A phenylalanine juts from a helix of the target, the PTS mannose/fructose/sorbose transporter subunit IIB from Holdemania, in a hydrophobic patch bordered by arginines and lysines. The starting design is a 63-residue minibinder with three helices. All structures and outcomes here are computed, and none has been confirmed by experiment.

Target sequence: MIKLIRSDDRLIHGQCVTQIVKLYAIQHILVIDDFTATNPFLKRIFEKAVPSNITAEALTFDQAISAARKAVDNEVSTLILMKTPLVMQRLLEAVEDLPKDLNIASLAAGQDRTAVTKYAYLTPQEISAVKQMSEDGVHIWFRLIPTSPCTEWDSIKMNY

Starting binder: MSRLEMAVIMLKRLGFSPEEVREFVRYFSGFSDDDDDADYASDEARRLFNYIWDFLIRFFFGF

Backbone model:
């Protein structure tokens, strides 16, 4: 059962992961990132950077399709992590019964990025993807950590 | 203490085996000046190490 789908450009951040795991009763974490999954040192680091009773798996996007399909139907409470909303858009196209709910956390400032919140700077492509997913019925909400204020995309979408 | 030595300490705390630590040290400490392609390979390894370093520091010290 997929309990949360979250975009965070840091993927696993110790304080956030601990809070999210407790709040959603997470048992397994799927990290969708080609760079992390194909780099042996990064893969092992991310798979070990979780509380001792939690398992984690770093996957390429192609590997993540089957893993996400299994998580939809199984009894393992699963957190899905990705670096950008663009991955969610691709995953929704590939996984039929994926939950239509996306938390957006940190997206660091950079070239060609617009501040949507104080911690989420999106490219034009990412904004376009968020708009399209929202129009397709995906609930999109911005929150950095569980104790932070939540900003609903529907409350700010008229500015984009 | 060098960043490599500190990174080794943090990896051990994450539960890396002696073999995994040895591979890590070999990969990041064994670069030499060979030819023109060495700068590109060294640059990629440096970026990877800096990424790992930044993750470990934020994970253990909360920056």
């Amino acid at each position: 059962m997929i309990k949360l789908i979250r975009s965070d450009d840091r993927l696993i951040h110790g304080q956030c992961v601990t809070q999210i795991v407790k709040l959603y009763a997470i048992q397994h974490i799927l990290v969708i990132d080609d760079f992390t999954a194909t780099n042996p040192f990064l893969k092992r680091i991310f798979e070990k950077a979780v509380p001792s009773n939690i398992t984690a798996e770093a996957l390429t996007f192609d590997q993540a399709i089957s893993a996400a399909r299994k998580a939809v139907d199984n009894e393992v409470s699963t957190l899905i992590l990705m670096k950008t909303p663009l991955v969610m858009q691709r995953l929704l196209e590939a996984v039929e019964d994926l939950p239509k709910d996306l938390n957006i956390a940190s997206l660091a400032a950079g070239q060609d990025r617009t501040a949507v919140t104080k911690y989420a700077y999106l490219t034009p492509q990412e904004i376009s993807a968020v708009k399209q997913m929202s129009e397709d019925g995906v609930h999109i909400w911005f929150r950095l950590i569980p104790t932070s204020p939540c900003t609903e995309w529907d409350s700010i979408k008229m500015n984009y | 203490m060098s960043r490599l030595e500190m990174a080794v300490i943090m990896l051990k705390r994450l539960g890396f085996s002696p073999e995994e630590v040895r591979e890590f040290v070999r990969y990041f400490s064994g670069f030499s000046d060979d030819d023109d392609d060495a700068d590109y390979a060294s640059d990629e390894a440096r970026r990877l190490f800096n990424y790992i370093w930044d993750f470990l520091i934020r994970f253990f010290f909360g920056f």

At the outset, the binder's first helix and the following loop cover target Arg44, Ile45, Lys48 and Ala49. Its second helix surrounds target Phe41 and forms two salt bridges to target Arg44, while its third runs from target Phe35 past Leu42 and Phe46 to the target loop holding Ile12 and Gly14. Every swap is made in the binder, and each variant is built on and compared with the working design, the best so far.

Suppose Leu11Phe + Glu20Trp + Phe24Trp were present. Would predicted binding be poorer?

Result: Yes, poorer. Binder positions 11 and 24 keep their partners, target Ile45 and Phe41. Trp20 lies against target Phe41, Arg44 and Ile45, but the salt bridges from binder Glu20 and Glu23 to that arginine both disappear. The added bulk may not repay the lost charge pairing.

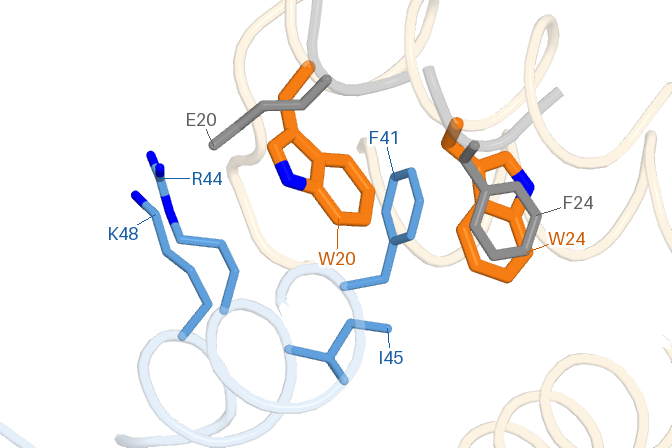
Glu20Trp and Phe24Trp, with old side chains gray and new ones orange, beside target Phe41, Arg44, Ile45 and Lys48 in blue. These views use one predicted model apiece and draw its polar contacts as dashes; the text goes by what most predictions agree on, which may be fewer bonds.

With Phe16Trp + Leu48Met + Arg58Leu, would the binder be expected to hold on more firmly?

Result: No, about as firmly, and the swaps are dropped. Trp16 trades target Lys48 for Phe41, Met48 keeps the leucine's partners, and Leu58 reaches target Arg10. Binder Phe59 gains target His13 while binder Phe55 loses target Ile12, so gains and losses may cancel.

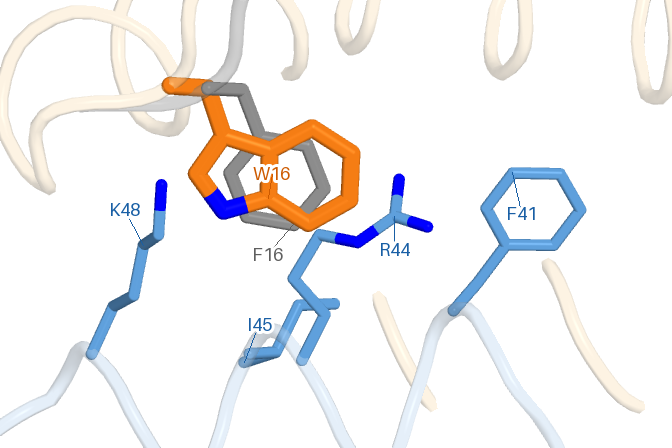
Phe16Trp beside target Phe41, Arg44, Ile45 and Lys48.

Is Ser42Asp + Glu44Asp + Trp53Tyr + Phe59His predicted to bind better or worse than the working design?

Result: Worse. Of these positions only 59 touches the target steadily, and histidine there keeps target Ala49 but loses Gly14. A more polar ring may suit this spot less well, though the other swaps could affect the binder's own helix.

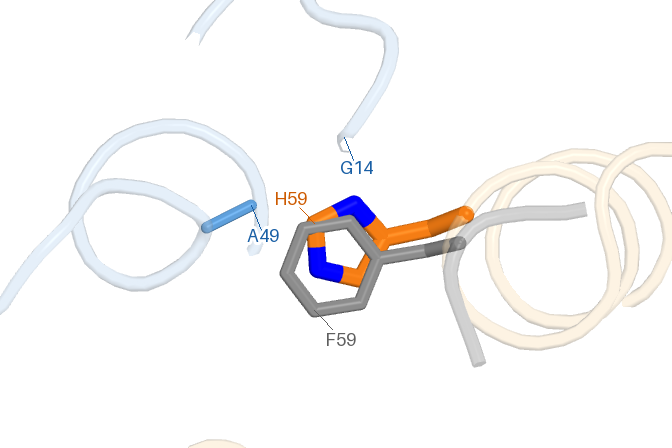
Phe59His beside target Gly14 and Ala49.

Would Leu11Val + Leu14Asn + Phe59Leu be expected to outcompete the working design?

Result: No, it is predicted to lose by a wide margin, and it cannot be placed reliably on the target. Binder Leu11 and Leu14 normally cover target Ile45, Lys48 and Ala49. Shortening one and making the other polar plausibly strips that hydrophobic cover, though the share of Phe59Leu cannot be separated.

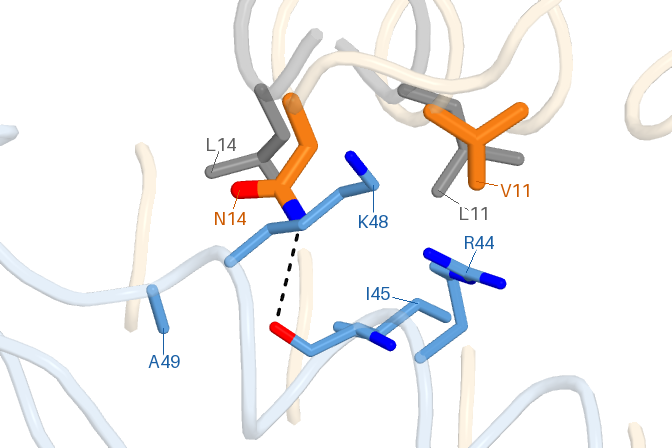
Leu14Asn and Leu11Val with target Arg44, Ile45, Lys48 and Ala49.

Suppose the binder carried Leu14Met + Phe55Tyr + Phe59Tyr. Would its modelled binding suffer?

Result: No, it is about as good, and the working design stands. Tyr55 hydrogen-bonds to the backbone of target Ile12, and the backbone of binder Gly15 bonds to target Lys48. Met14 shifts from target Lys48 to Ile45, and Tyr59 loses target Gly14. The new bonds may only repay the cost of taking polar groups out of water.

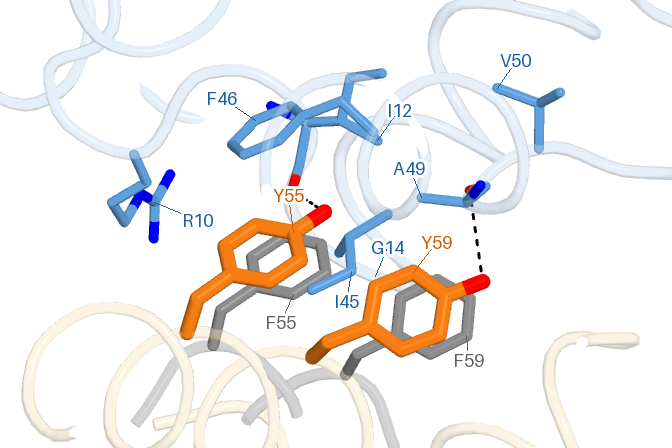
Phe55Tyr and Phe59Tyr among target Ile12, Gly14, Ile45, Phe46 and Ala49.

Given Phe28Trp, would the predicted grip be firmer?

Result: No, less firm. Binder Phe28 rests on target Phe41, whereas tryptophan finds no lasting contact. The larger ring probably fits poorly among the side chains gathered there.

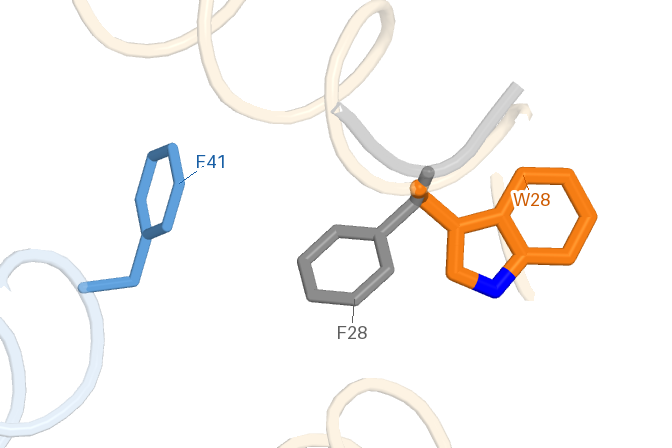
Phe28Trp beside target Phe41.

Would Phe16Ser + Phe28Leu + Tyr51Asp + Phe63Leu bind better or worse in the prediction?

Result: Far worse, with no dependable bound arrangement. Four aromatic rings go at once, including those covering target Phe41, Leu42 and Ile45. Serine and aspartate are probably poor partners for that greasy surface, but no single swap can be blamed.

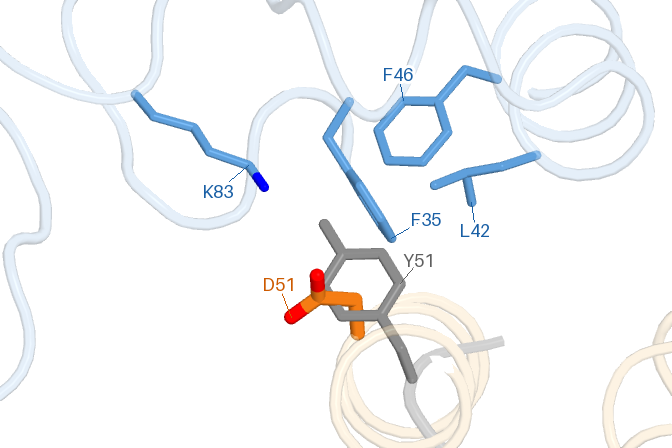
Tyr51Asp with target Phe35, Leu42, Phe46 and Lys83.

Is Phe16Tyr + Glu20Gln + Glu23Trp predicted to beat the working design in a contest for the target?

Result: No, it would plausibly lose heavily, and where it sits is uncertain. Both glutamates that pair with target Arg44 become neutral, and the ring at binder position 16 gains a hydroxyl. This again suggests that the arginine needs an acidic partner.

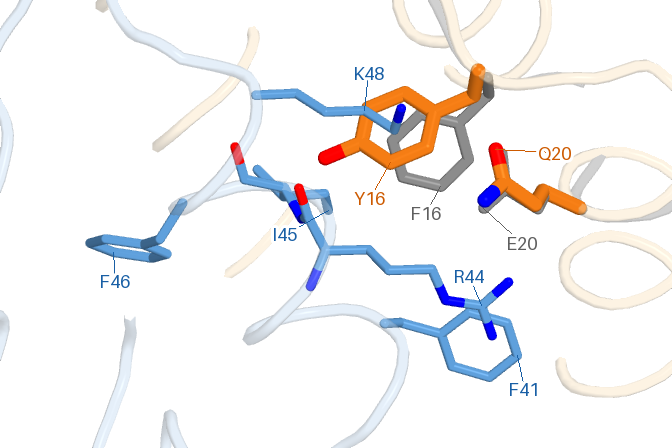
Phe16Tyr and Glu20Gln, laid onto the earlier design's pose, near target Phe41, Arg44, Ile45 and Lys48.

Suppose Phe24Trp + Phe55Met + Arg58Tyr were introduced. Would computed binding weaken?

Result: Yes, it weakens. Binder Phe55 spans target Ile12, Ile45, Phe46 and Ala49, of which Met55 retains only Phe46. Trp24 adds target Ile45 and Tyr58 merely grazes target Gly14 and Gln15, apparently too little to compensate.

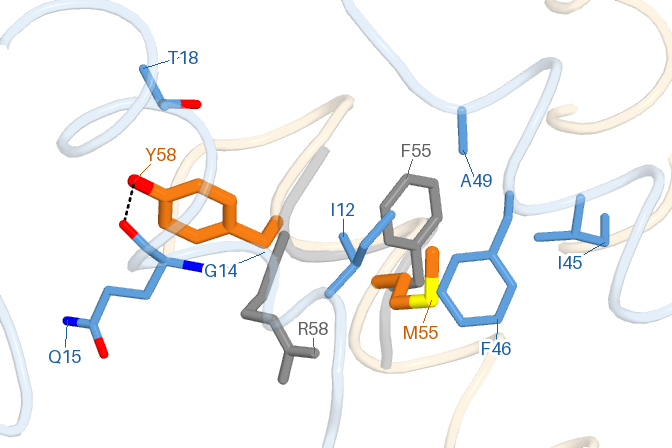
Phe55Met and Arg58Tyr, with the old binder laid onto the new pose, near target Ile12, Gly14, Gln15 and Phe46.

With Tyr27Glu, would the modelled binder hold the target more firmly?

Result: Yes, more firmly, and this variant becomes the working design. Both side chains lean on target Phe41, so the contacts do not explain the gain. An extra negative charge may complement this site's arginines and lysines, although no new salt bridge appears.

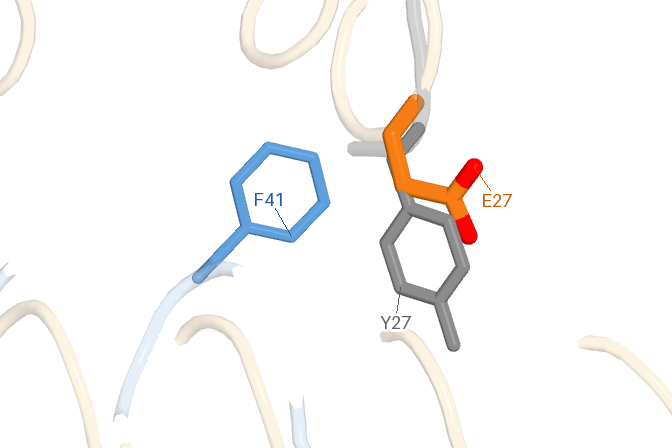
Tyr27Glu beside target Phe41.

Should Phe55Trp be expected to bind better or worse than the working design?

Result: Neither; it is about the same, so phenylalanine stays. Tryptophan keeps target Ile45, Phe46 and Ala49, touches target Ile12 and hydrogen-bonds to its backbone. As with tyrosine, that bond brings no evident advantage.

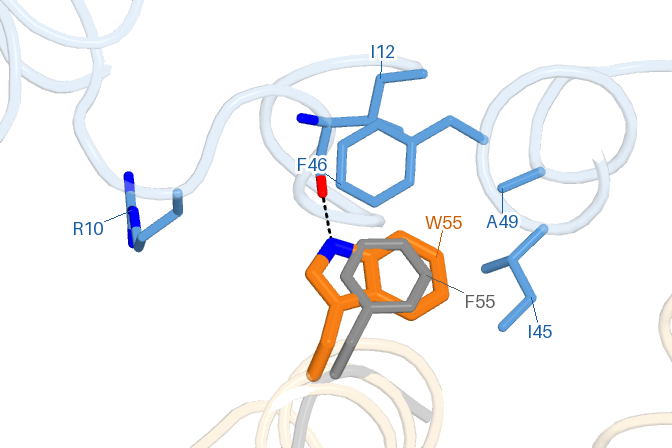
Phe55Trp among target Arg10, Ile12, Ile45, Phe46 and Ala49.

Would Glu23Ala + Tyr40Gly + Leu48Val + Arg58Asp outcompete the working design, as modelled?

Result: Yes, plausibly, and all four swaps are carried forward. Binder Arg58 only brushes target His13, whereas Asp58 forms a salt bridge with target Arg10, an appealing explanation that no variant isolates. Val48 moves from target Asn39 and Leu42 to Phe35, and position 40 stays off the interface. Ala23 still touches target Phe41 but gives up a bridge to target Arg44, suggesting that binder Glu20 is partner enough.

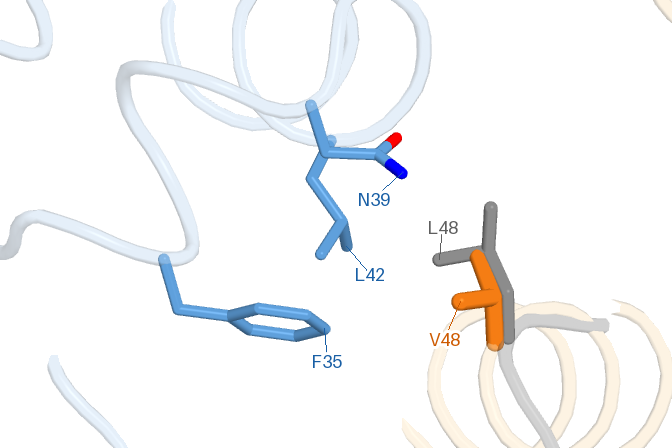
Leu48Val beside target Phe35, Asn39 and Leu42.

Suppose Ile9Ala + Asp39Glu + Arg47Lys were added. Would the prediction be for a poorer binder?

Result: No, one about as good, and the swaps are set aside. None of these positions makes steady contact before or after. Binder Phe55 slips off target Ile12 at no apparent cost.

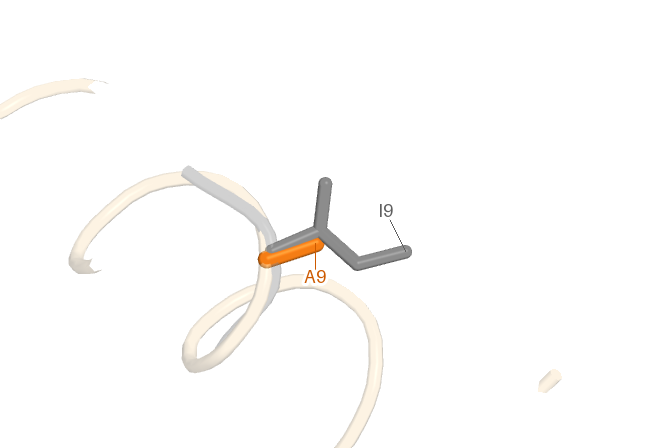
Ile9Ala, with no target residue near enough to draw.

If the binder had Ile52Ala, would its predicted hold be tighter?

Result: No, about as tight, and isoleucine is retained. Binder Ile52 nestles against target Leu42 and Ile45, which alanine scarcely reaches. Neighboring side chains may cover this patch well enough to make that packing dispensable.

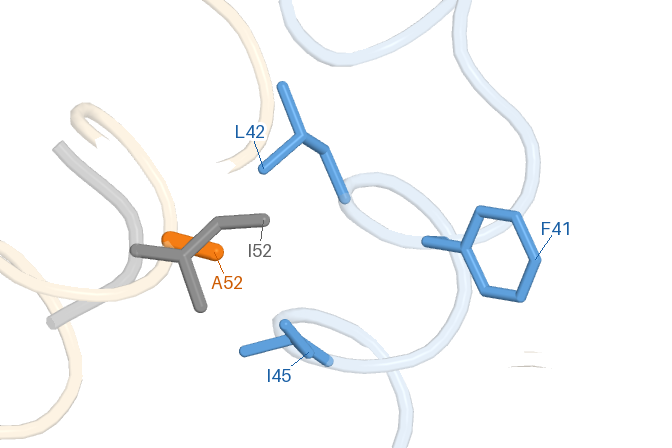
Ile52Ala beside target Phe41, Leu42 and Ile45.

Does Leu14Met + Ala23Tyr + Phe24Met + Phe55Gly make computed binding better or worse?

Result: Far worse, and no trustworthy complex emerges. Glycine removes the side chain lying on target Ile12, Ile45, Phe46 and Ala49, and it tends to destabilize helices. Either effect could matter, as could reshaping two of the residues around target Phe41.

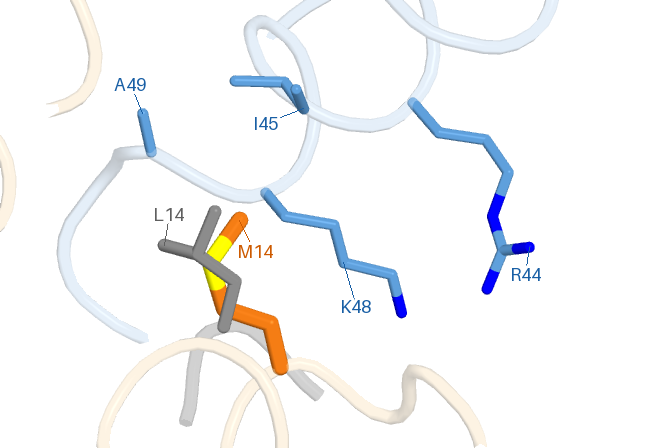
Leu14Met with target Arg44, Ile45, Lys48 and Ala49.

Would Asp35Glu be predicted to win the target from the working design?

Result: Plausibly not; they look evenly matched, and aspartate stays. This binder loop position has no stable contact with either side chain, and the charge is unchanged.

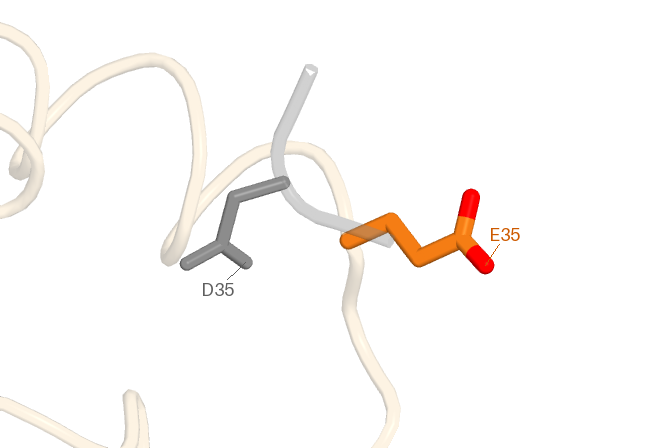
Asp35Glu, with the old binder laid onto the new pose and no target residue close enough to draw.

Suppose Leu11Phe + Glu27Tyr + Phe55Met were present. Would predicted affinity fall?

Result: Yes, sharply. Phe11 and Tyr27 still meet target Ile45 and Phe41 respectively, but Met55 loses target Ile12 and Ala49. Elsewhere, binder Leu14 leaves target Ala49, and binder Tyr51 loses both target Phe35 and a hydrogen bond to target Lys83. Undoing the favorable Tyr27Glu probably contributes, alongside this wider loosening.

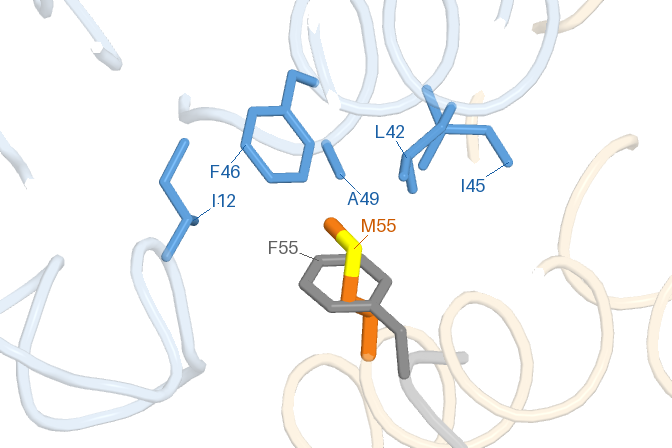
Phe55Met among target Ile12, Leu42, Ile45, Phe46 and Ala49.

With Phe28Met + Phe55Val + Phe59Leu, would the binder be expected to grip more firmly?

Result: Yes, more firmly, and all three swaps are kept. Met28 stays on target Phe41, Val55 touches only target Phe46, and Leu59 reaches target Ile12 while keeping Ala49. Binder Leu14 leaves target Ala49 and, with binder Leu56, takes over target Ile45 from binder Ile52. Since shrinking position 55 accompanies poorer outcomes in other variants, the gain may depend on these smaller side chains repacking together.

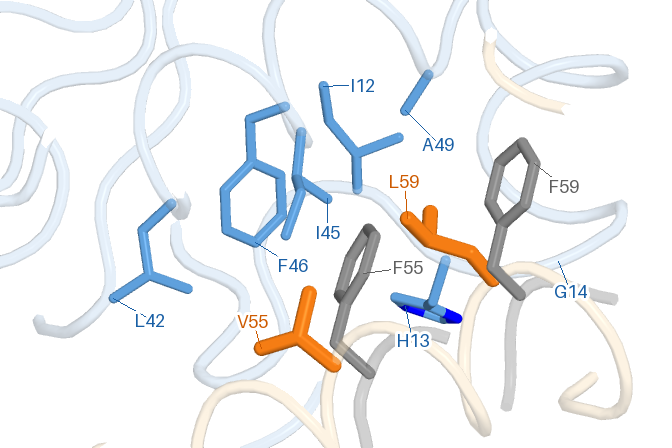
Phe55Val and Phe59Leu among target Ile12, Gly14, Ile45, Phe46 and Ala49.

This last variant is the best overall and is predicted to bind far better than the start. It carries Glu23Ala + Tyr27Glu + Phe28Met + Tyr40Gly + Leu48Val + Phe55Val + Arg58Asp + Phe59Leu.

Final binder: MSRLEMAVIMLKRLGFSPEEVRAFVREMSGFSDDDDDADGASDEARRVFNYIWDVLIDLFFGF

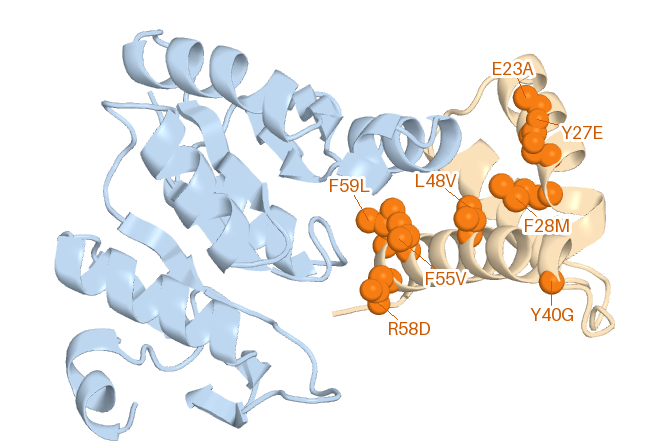
The whole final complex, with the target pale blue, the binder pale orange and side chains that differ from the start as orange spheres.

The predictions favor a hydrophobic face with acidic residues at its edges. Binder Leu11, Leu14, Phe16 and Leu56 cover target Ile45, while binder Ala23, Phe24, Glu27 and Met28 surround target Phe41. Glutamate at 27 is the only gain traced to a single swap. Along the third helix, Val48 and Tyr51 meet target Phe35, with the tyrosine also bonding to target Lys83, and the aliphatic pair Val55 and Leu59 covers target Phe46, Ile12 and Ala49. Acids at binder positions 20 and 58 pair with target Arg44 and Arg10.

The predictions disfavor tryptophan at 28 and show no reward for a larger, hydrogen-bonding ring at 55. On the less certain evidence of combined swaps, they also argue against leaving target Arg44 without an acid, putting small polar residues at binder positions 14, 16 or 51, and using histidine at 59 or glycine or methionine at 55. They favor side chains that fit together over added bulk.